# Reading a nanobody interface on a DUF4258 protein

The nanobody in this study covers a mixed surface on a bacterial DUF4258 domain-containing protein. Strands supply aromatic and aliphatic side chains, a helix presents a histidine and arginines, and loops add proline, tyrosine and polar groups.

Target sequence: MQYFFSEHVFRRMAERSFSPNTIKEVIQNGKTIKEYPDDTPYPSRLILGYDGNRPIHVVSAYDQDDDMEYIITVYEPDTQLWTSDFTKRRN

Starting nanobody sequence: QLQLVESGGGLVQAGGSMRLSCAASRNIIYMSVGWHRQAPGKQRELVAKILLVSTDYADSVKGRFTISRDNTKNTVYLQMNSLKVEDTAVYYCAAFDFEEFRTYWGQGTQVTVSS

Backbone model:
Amino acid sequence: MQYFFSEHVFRRMAERSFSPNTIKEVIQNGKTIKEYPDDTPYPSRLILGYDGNRPIHVVSAYDQDDDMEYIITVYEPDTQLWTSDFTKRRN
Amino acid sequence: QLQLVESGGGLVQAGGSMRLSCAASRNIIYMSVGWHRQAPGKQRELVAKILLVSTDYADSVKGRFTISRDNTKNTVYLQMNSLKVEDTAVYYCAAFDFEEFRTYWGQGTQVTVSS
Repeated sequence: MQYFFSEHVFRRMAERSFSPNTIKEVIQNGKTIKEYPDDTPYPSRLILGYDGNRPIHVVSAYDQDDDMEYIITVYEPDTQLWTSDFTKRRN
Repeated sequence: QLQLVESGGGLVQAGGSMRLSCAASRNIIYMSVGWHRQAPGKQRELVAKILLVSTDYADSVKGRFTISRDNTKNTVYLQMNSLKVEDTAVYYCAAFDFEEFRTYWGQGTQVTVSS
């Protein structure tokens, strides 16, 4: 499994002090809370995980041909926009 | 909020070329951006999509159309070569924001290919 981190993703990680290993752990062990299996060019999903007590949302797309996870964005979910378990948007 | 404004459409002869532009009002680098088209009496269909560095195309346009982006201008392009009469349609730009989980659409631009 290879991981692609764009400049955008590195910027988001720096804003919240997320490490690359934390992002990889969320992809590997997190809870998938939304899936878009028909997304092109690659299917994508939203994954919930944690860095200690801090919730993390990772959006990634998986290229099965090259065994590559493309990390689209990462953020700490806002409790004004997400339910207290961080699995559903309030709107 | 995100506004998408298509431009570059018009009338072109078969075999000709045309470039469409989709200008976004803010950064769209992390979004899935695509071009769709709708011919009269037909359903809207995906033509081309770009996500990060990866692109995908409908079979009917492969080898003739190229999607690209300029992140410094928040703009996505569709270069259309070897145009055919069946490419006549309204072309729409769409962007899916993975942070908001919502799709934004432009107003569309008409492309008419004459024989």

All structures and effects described here come from a computer model's assessment of the interface, not from measurement. Residues are numbered sequentially along each chain, rather than by an antibody convention. Every mutation is in the binder, and each step is compared with the working design, the best variant up to that point.

## Step 1: I29D

The CDR1 mutation I29D is predicted to be beneficial. Isoleucine rests against target H8, whereas aspartate forms a salt bridge with target R11 on the same helix. The new charge pair probably outweighs the contacts lost elsewhere, between binder S54 and target Y42 and between binder D56 and target P41. I29D enters the working design.

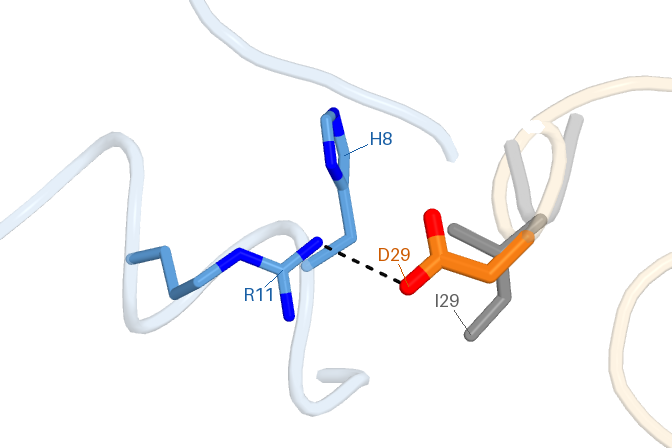
I29D is shown beside target H8 and R11, with the old side chain in gray, the new one in orange and target residues in blue. The close-ups each come from a single predicted structure, whose polar contacts are dashed; the text follows the consensus of the predictions, so the two can differ.

## Step 2: L52Y and E99T

Combining L52Y in CDR2 with E99T in CDR3 is expected to reduce affinity greatly. Binder L52 lies against target F4, Y70 and I72. Binder E99 forms a salt bridge with target R12, hydrogen bonds to H8 and T73, and rests against T73 and Y75. The variant cannot be placed reliably on the target, so its contacts are unknown, and neither mutation can be blamed separately.

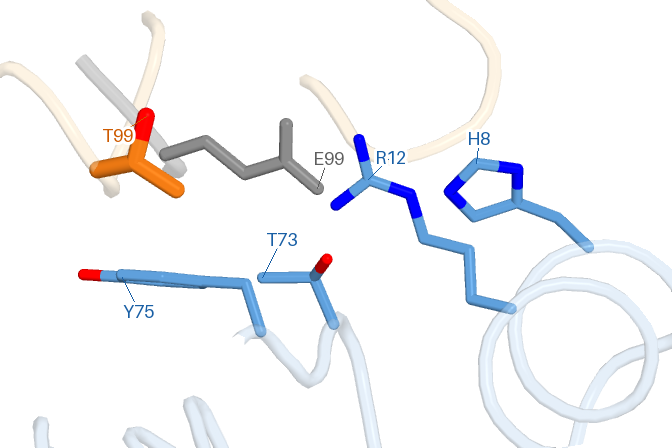
E99T is shown with target H8, R12, T73 and Y75.

## Step 3: E99D

On its own, E99D underperforms in silico. Aspartate keeps the negative charge but is one methylene shorter than glutamate. No dependable binding geometry emerges, but a reasonable inference is that the carboxylate needs glutamate's reach to engage target R12 and T73 together. The working design keeps E99.

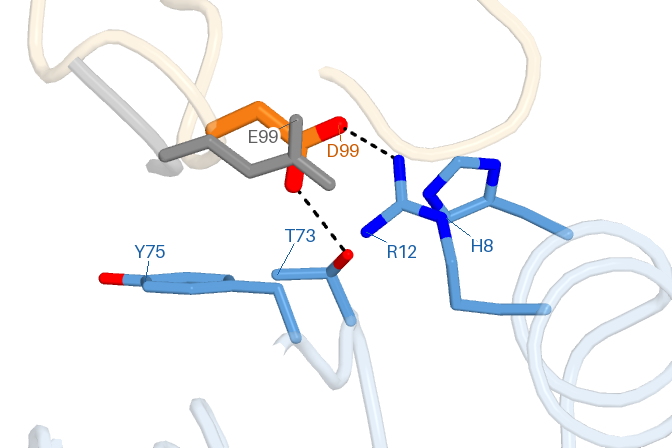
E99D appears among target H8, R12, T73 and Y75.

## Step 4: Y30H and E99F

The pair Y30H and E99F is computed to be highly unfavorable. In the working design, binder Y30 leans on target H8, while the variant's placement is uncertain. Phenylalanine cannot reproduce the salt bridge or side-chain hydrogen bonds of binder E99. That may explain the decline, although the histidine could also contribute. Neither mutation is retained.

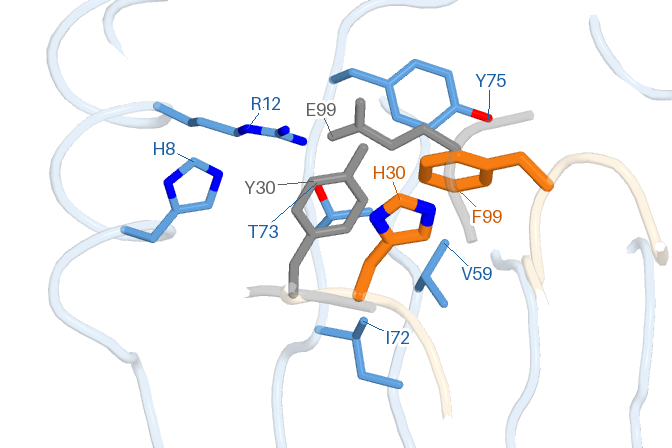
Y30H and E99F are drawn with target H8, R12, V59, I72, T73 and Y75.

## Step 5: E99Q

The single mutation E99Q is predicted to be strongly deleterious. Glutamine has about the length of glutamate and can still hydrogen bond, but it offers no charge to target R12. The modelled complex is too uncertain to inspect. Read alongside step 3, however, the result suggests that both charge and reach matter, with charge the more costly to lose. Glutamate stays.

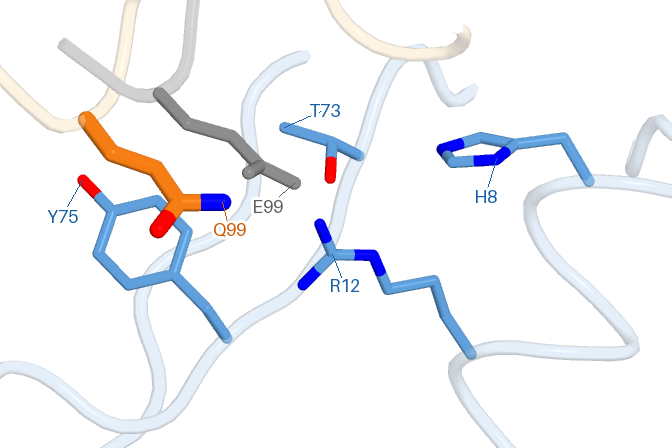
Target H8, R12, T73 and Y75 surround the site of E99Q.

## Step 6: F98V and E100G

A variant carrying F98V and E100G underperforms by a wide margin in silico and is set aside. Binder F98 covers the hydrophobic target residues V59 and I72, while binder E100 only grazes target R89. Valine may leave that strand surface underfilled, and glycine may loosen CDR3, but there is no trustworthy structure of the variant to distinguish these explanations.

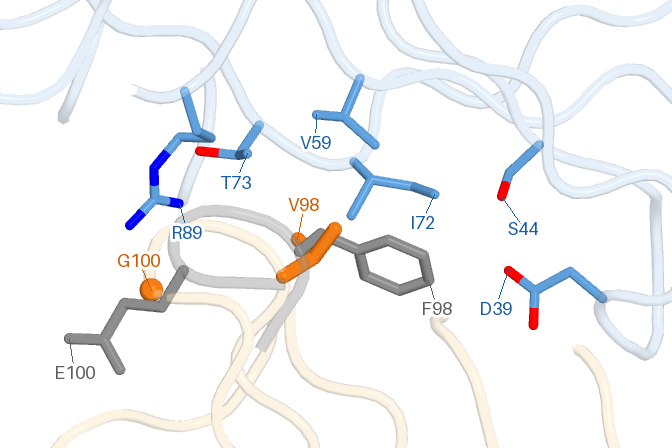
F98V and E100G are shown near target residues including V59, I72 and R89.

## Step 7: L52E

L52E is expected to reduce affinity. Leucine's close fit against target F4, Y70 and I72 gives way to glancing contacts with F4, S6, I71 and I72. Elsewhere, binder D29 gains a hydrogen bond to target H8, and binder K49 trades its hydrogen bond to target T40 for a salt bridge with D39. These changes apparently cannot offset placing a charge on a largely nonpolar patch, and leucine remains.

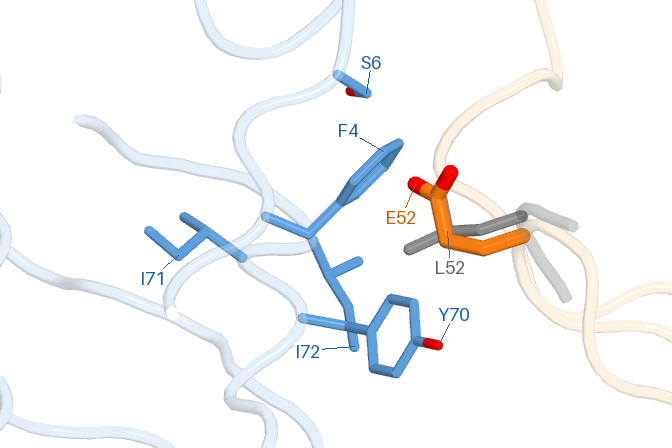
L52E is drawn with target F4, S6, Y70, I71 and I72.

## Step 8: S54L

The CDR2 mutation S54L is expected to enhance affinity substantially. Serine contacts only target P41, whereas leucine reaches P41, Y42 and Y70. Their rings offer a nonpolar surface that the larger, hydrophobic side chain plausibly buries more fully. Binder V53 also comes to rest on target F4, and binder K49 gains a hydrogen bond to the backbone of target T40. S54L joins I29D in the working design.

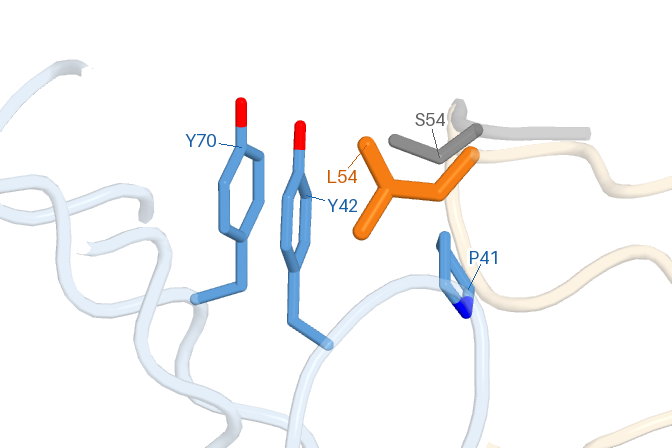
S54L appears beside target P41, Y42 and Y70.

## Step 9: E99Y

Introducing E99Y is computed to be very unfavorable. Tyrosine still lies against target Y75, but it loses the salt bridge to R12, the contacts with T73 and a backbone hydrogen bond to R89. A new salt bridge between binder K49 and target D39 does not compensate. Aromatic contact seems a poor substitute for glutamate's polar network, so the mutation is dropped.

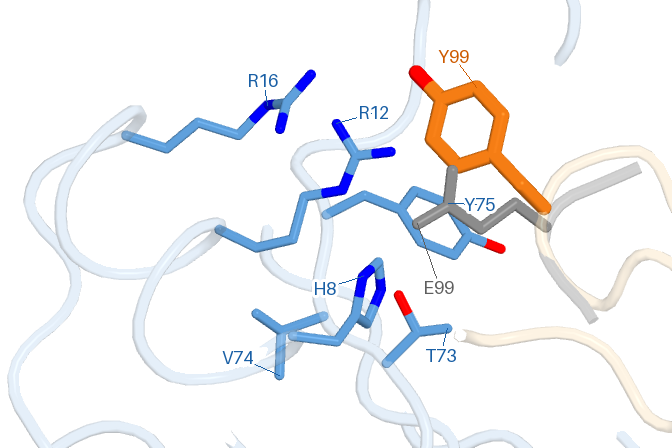
E99Y is shown with target H8, R12, R16, T73, V74 and Y75.

## Step 10: L54V and F98L

Together, L54V and F98L are predicted to be markedly deleterious. Both positions keep their partners: binder V54 meets target P41, Y42 and Y70, and binder L98 meets target V59 and I72. Binder K49 and D56 lose hydrogen bonds to target T40, although D56 gains contact with target P41. The smaller side chains may touch the same residues while filling the space less well, but their separate effects are unresolved. The working design is unchanged.

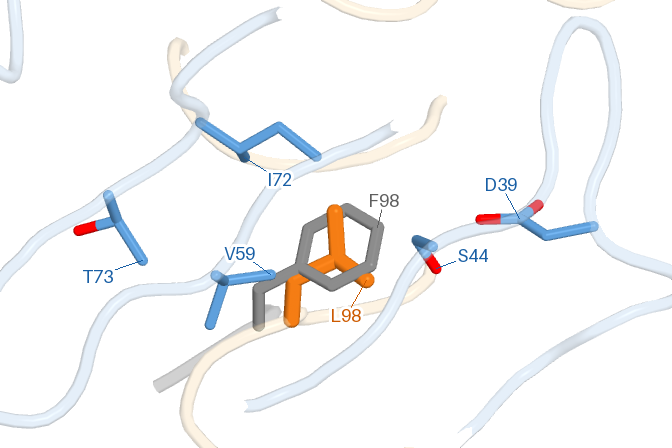
F98L is drawn with target D39, S44, V59, I72 and T73.

## Step 11: L52F

The L52F variant underperforms in silico. Phenylalanine retains leucine's contacts with target F4, Y70 and I72 and adds S6. Binder D56 gains contact with target P41, and binder E99 a hydrogen bond to target H8. However, binder K49 loses its hydrogen bonds to target T40, and binder D29 no longer rests against target H8. The bulkier ring may shift the binder's seating enough to outweigh the added contacts. Leucine is kept.

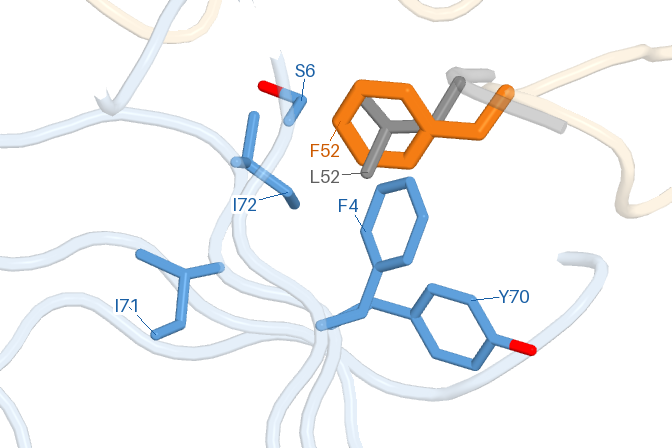
Target F4, S6, Y70, I71 and I72 frame L52F.

## Step 12: Y30M and F98I

Y30M with F98I is expected to reduce affinity sharply. In the working design, binder Y30 lies against target H8 and T73, and binder F98 against target V59 and I72. The variant has no reliable predicted arrangement. Both mutations replace a broad ring with an aliphatic chain, which could reduce surface coverage at either site. Neither is carried forward.

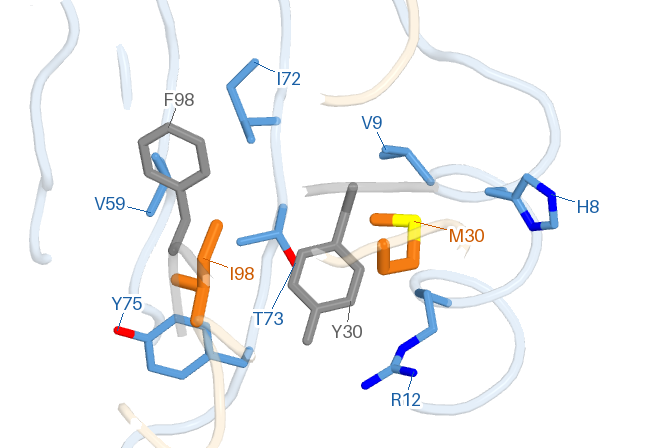
Y30M and F98I appear with target residues including H8, V59, I72 and T73.

## Step 13: L52K and L54D

The double mutation L52K and L54D is computed to be strongly unfavorable. Between them, the binder's leucines cover target F4, P41, Y42, Y70 and I72. The model cannot settle on a placement for the variant, but stripping water from charged groups to bury them on this surface would probably be costly. Both leucines remain.

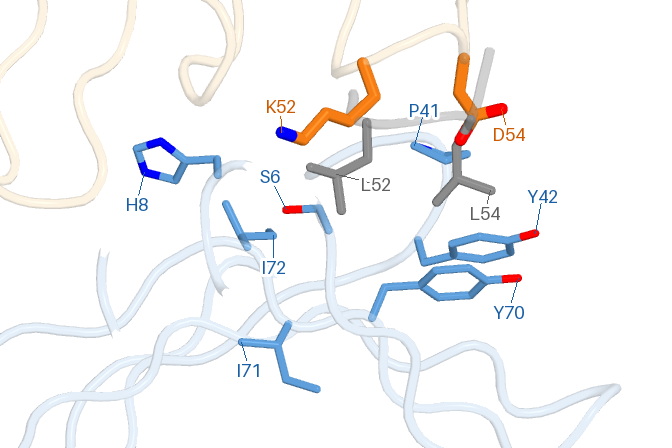
L52K and L54D are shown near target residues including P41, Y42, Y70 and I72.

## Step 14: K49R and L54H

With K49R and L54H, the nanobody greatly underperforms in silico. Arginine keeps lysine's hydrogen bond to the backbone of target T40 and reaches the backbone of D38, but loses the bond to the T40 side chain. Histidine, like leucine, touches target P41, Y42 and Y70.

Binder F96 and F98 gain contact with target Y36, while binder V53, D56 and E99 lose their respective links to target F4, T40 and R89. The more polar histidine may suit its patch poorly, or arginine may displace neighboring contacts. Both mutations are discarded.

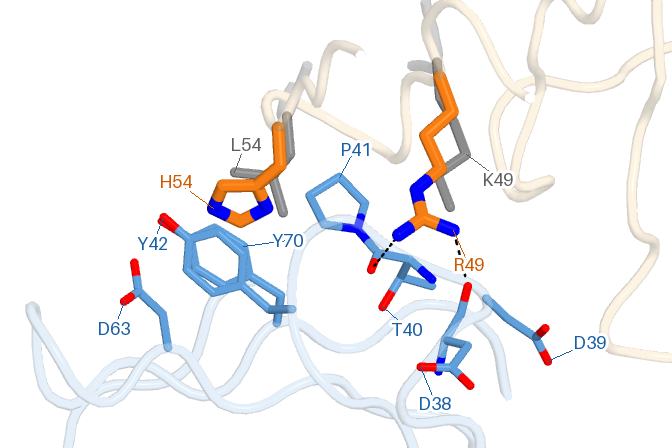
K49R and L54H are drawn with target residues including D38, T40, P41, Y42 and Y70.

## Step 15: N27Y and D29W

The CDR1 pair N27Y and D29W is predicted to be deleterious. Beforehand, binder N27 brushes target R11, and binder D29 forms a salt bridge with that arginine while touching target H8. Afterward, both aromatic side chains lie against H8 and the salt bridge is gone. Its loss is a likely cause, consistent with step 1, though the mutations are not tested separately. The working design stands.

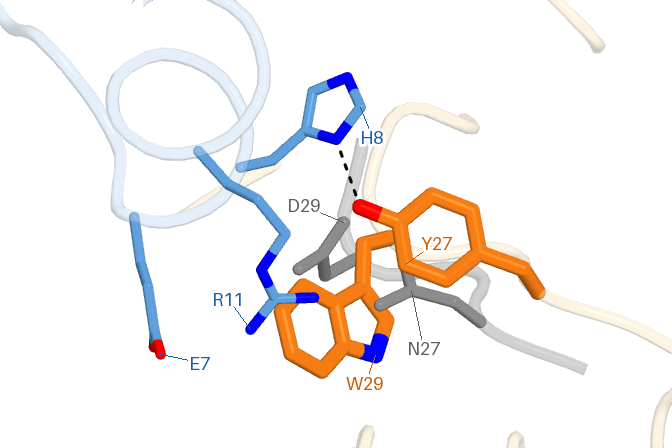
N27Y and D29W appear beside target E7, H8 and R11.

## Step 16: E100D and F101D

The CDR3 pair E100D and F101D is computed to be favorable. Binder position 100 only skims target R89 with either side chain. At position 101, phenylalanine's contacts with target K34, L46 and W82 give way to a salt bridge with K34 and a hydrogen bond to Y36. Binder F96 and F98 also settle against target Y36, while binder K49 loses a hydrogen bond to target T40.

A carboxylate complements both a lysine's charge and a tyrosine's hydroxyl, which offers a plausible explanation, but the gain belongs to the pair. Both mutations enter the working design.

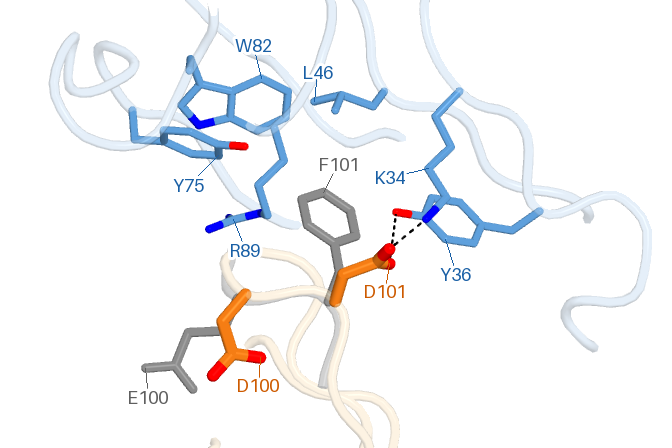
E100D and F101D are shown with target K34, Y36, L46, Y75, W82 and R89.

## Step 17: T55M and F98Y

T55M combined with F98Y is expected to enhance affinity. Binder T55 has marginal contact with target P41, and methionine finds no consistent partner. Tyrosine at binder position 98 preserves the ring's contacts with target Y36, V59 and I72 and adds a hydrogen bond to target D39. Gaining a polar partner without giving up nonpolar coverage may account for the result, although an indirect effect of methionine cannot be excluded. Both are carried forward.

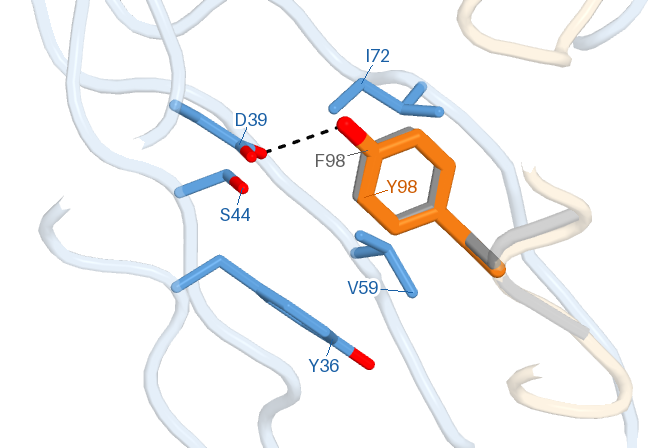
F98Y is drawn among target Y36, D39, S44, V59 and I72.

## Step 18: Y30P and V53G

The variant with Y30P and V53G underperforms in silico. Binder Y30 spans target H8, I72 and T73, of which proline reaches only H8. Glycine gives up the contact between binder V53 and target F4. Although binder Y98 now also rests against target D39, the lost coverage, or altered loop shapes, probably matters more. Neither mutation is kept.

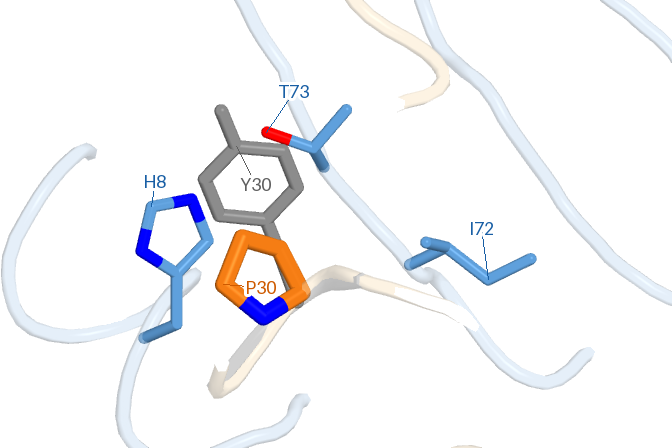
Y30P is shown beside target H8, I72 and T73.

## The resulting design

The best design of the series is the working design from step 17, carrying I29D, S54L, T55M, F98Y, E100D and F101D. It far outperforms the starting nanobody in silico, and its interface is predicted with confidence.

Final nanobody sequence: QLQLVESGGGLVQAGGSMRLSCAASRNIDYMSVGWHRQAPGKQRELVAKILLVLMDYADSVKGRFTISRDNTKNTVYLQMNSLKVEDTAVYYCAAFDYEDDRTYWGQGTQVTVSS

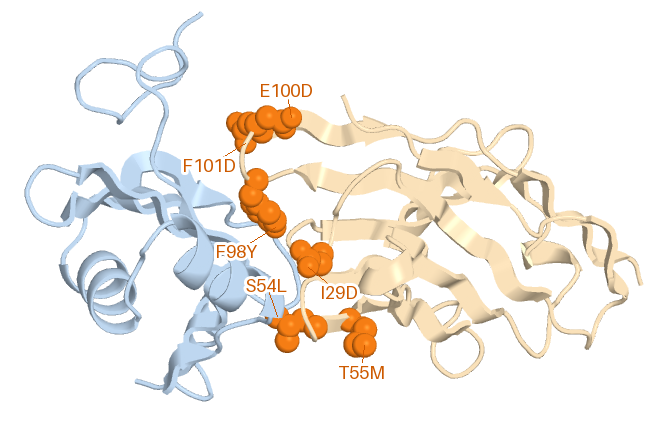
The whole final complex shows the target in pale blue and the binder in pale orange, with side chains that differ from the start as orange spheres.

## What this target wants from a binder

The predictions favor acidic side chains opposite the target's basic residues: binder D29 at target R11, E99 at R12 and D101 at K34. The evidence is clearest at binder position 99, where aspartate, glutamine and tyrosine each fall short of glutamate.

On the nonpolar surface, they favor hydrophobic side chains of suitable size. Binder L52 fits target F4, Y70 and I72, and binder L54 covers target P41, Y42 and Y70. Paired mutations give less direct support for tyrosine at binder position 98, covering target V59 and I72 while bonding to D39, and at position 30, beside target H8.

The models argue against shortening or neutralizing binder E99, placing charge or extra bulk at position 52, or leaving a small polar residue at 54. More tentatively, they disfavor removing the aromatic rings at binder positions 30 and 98.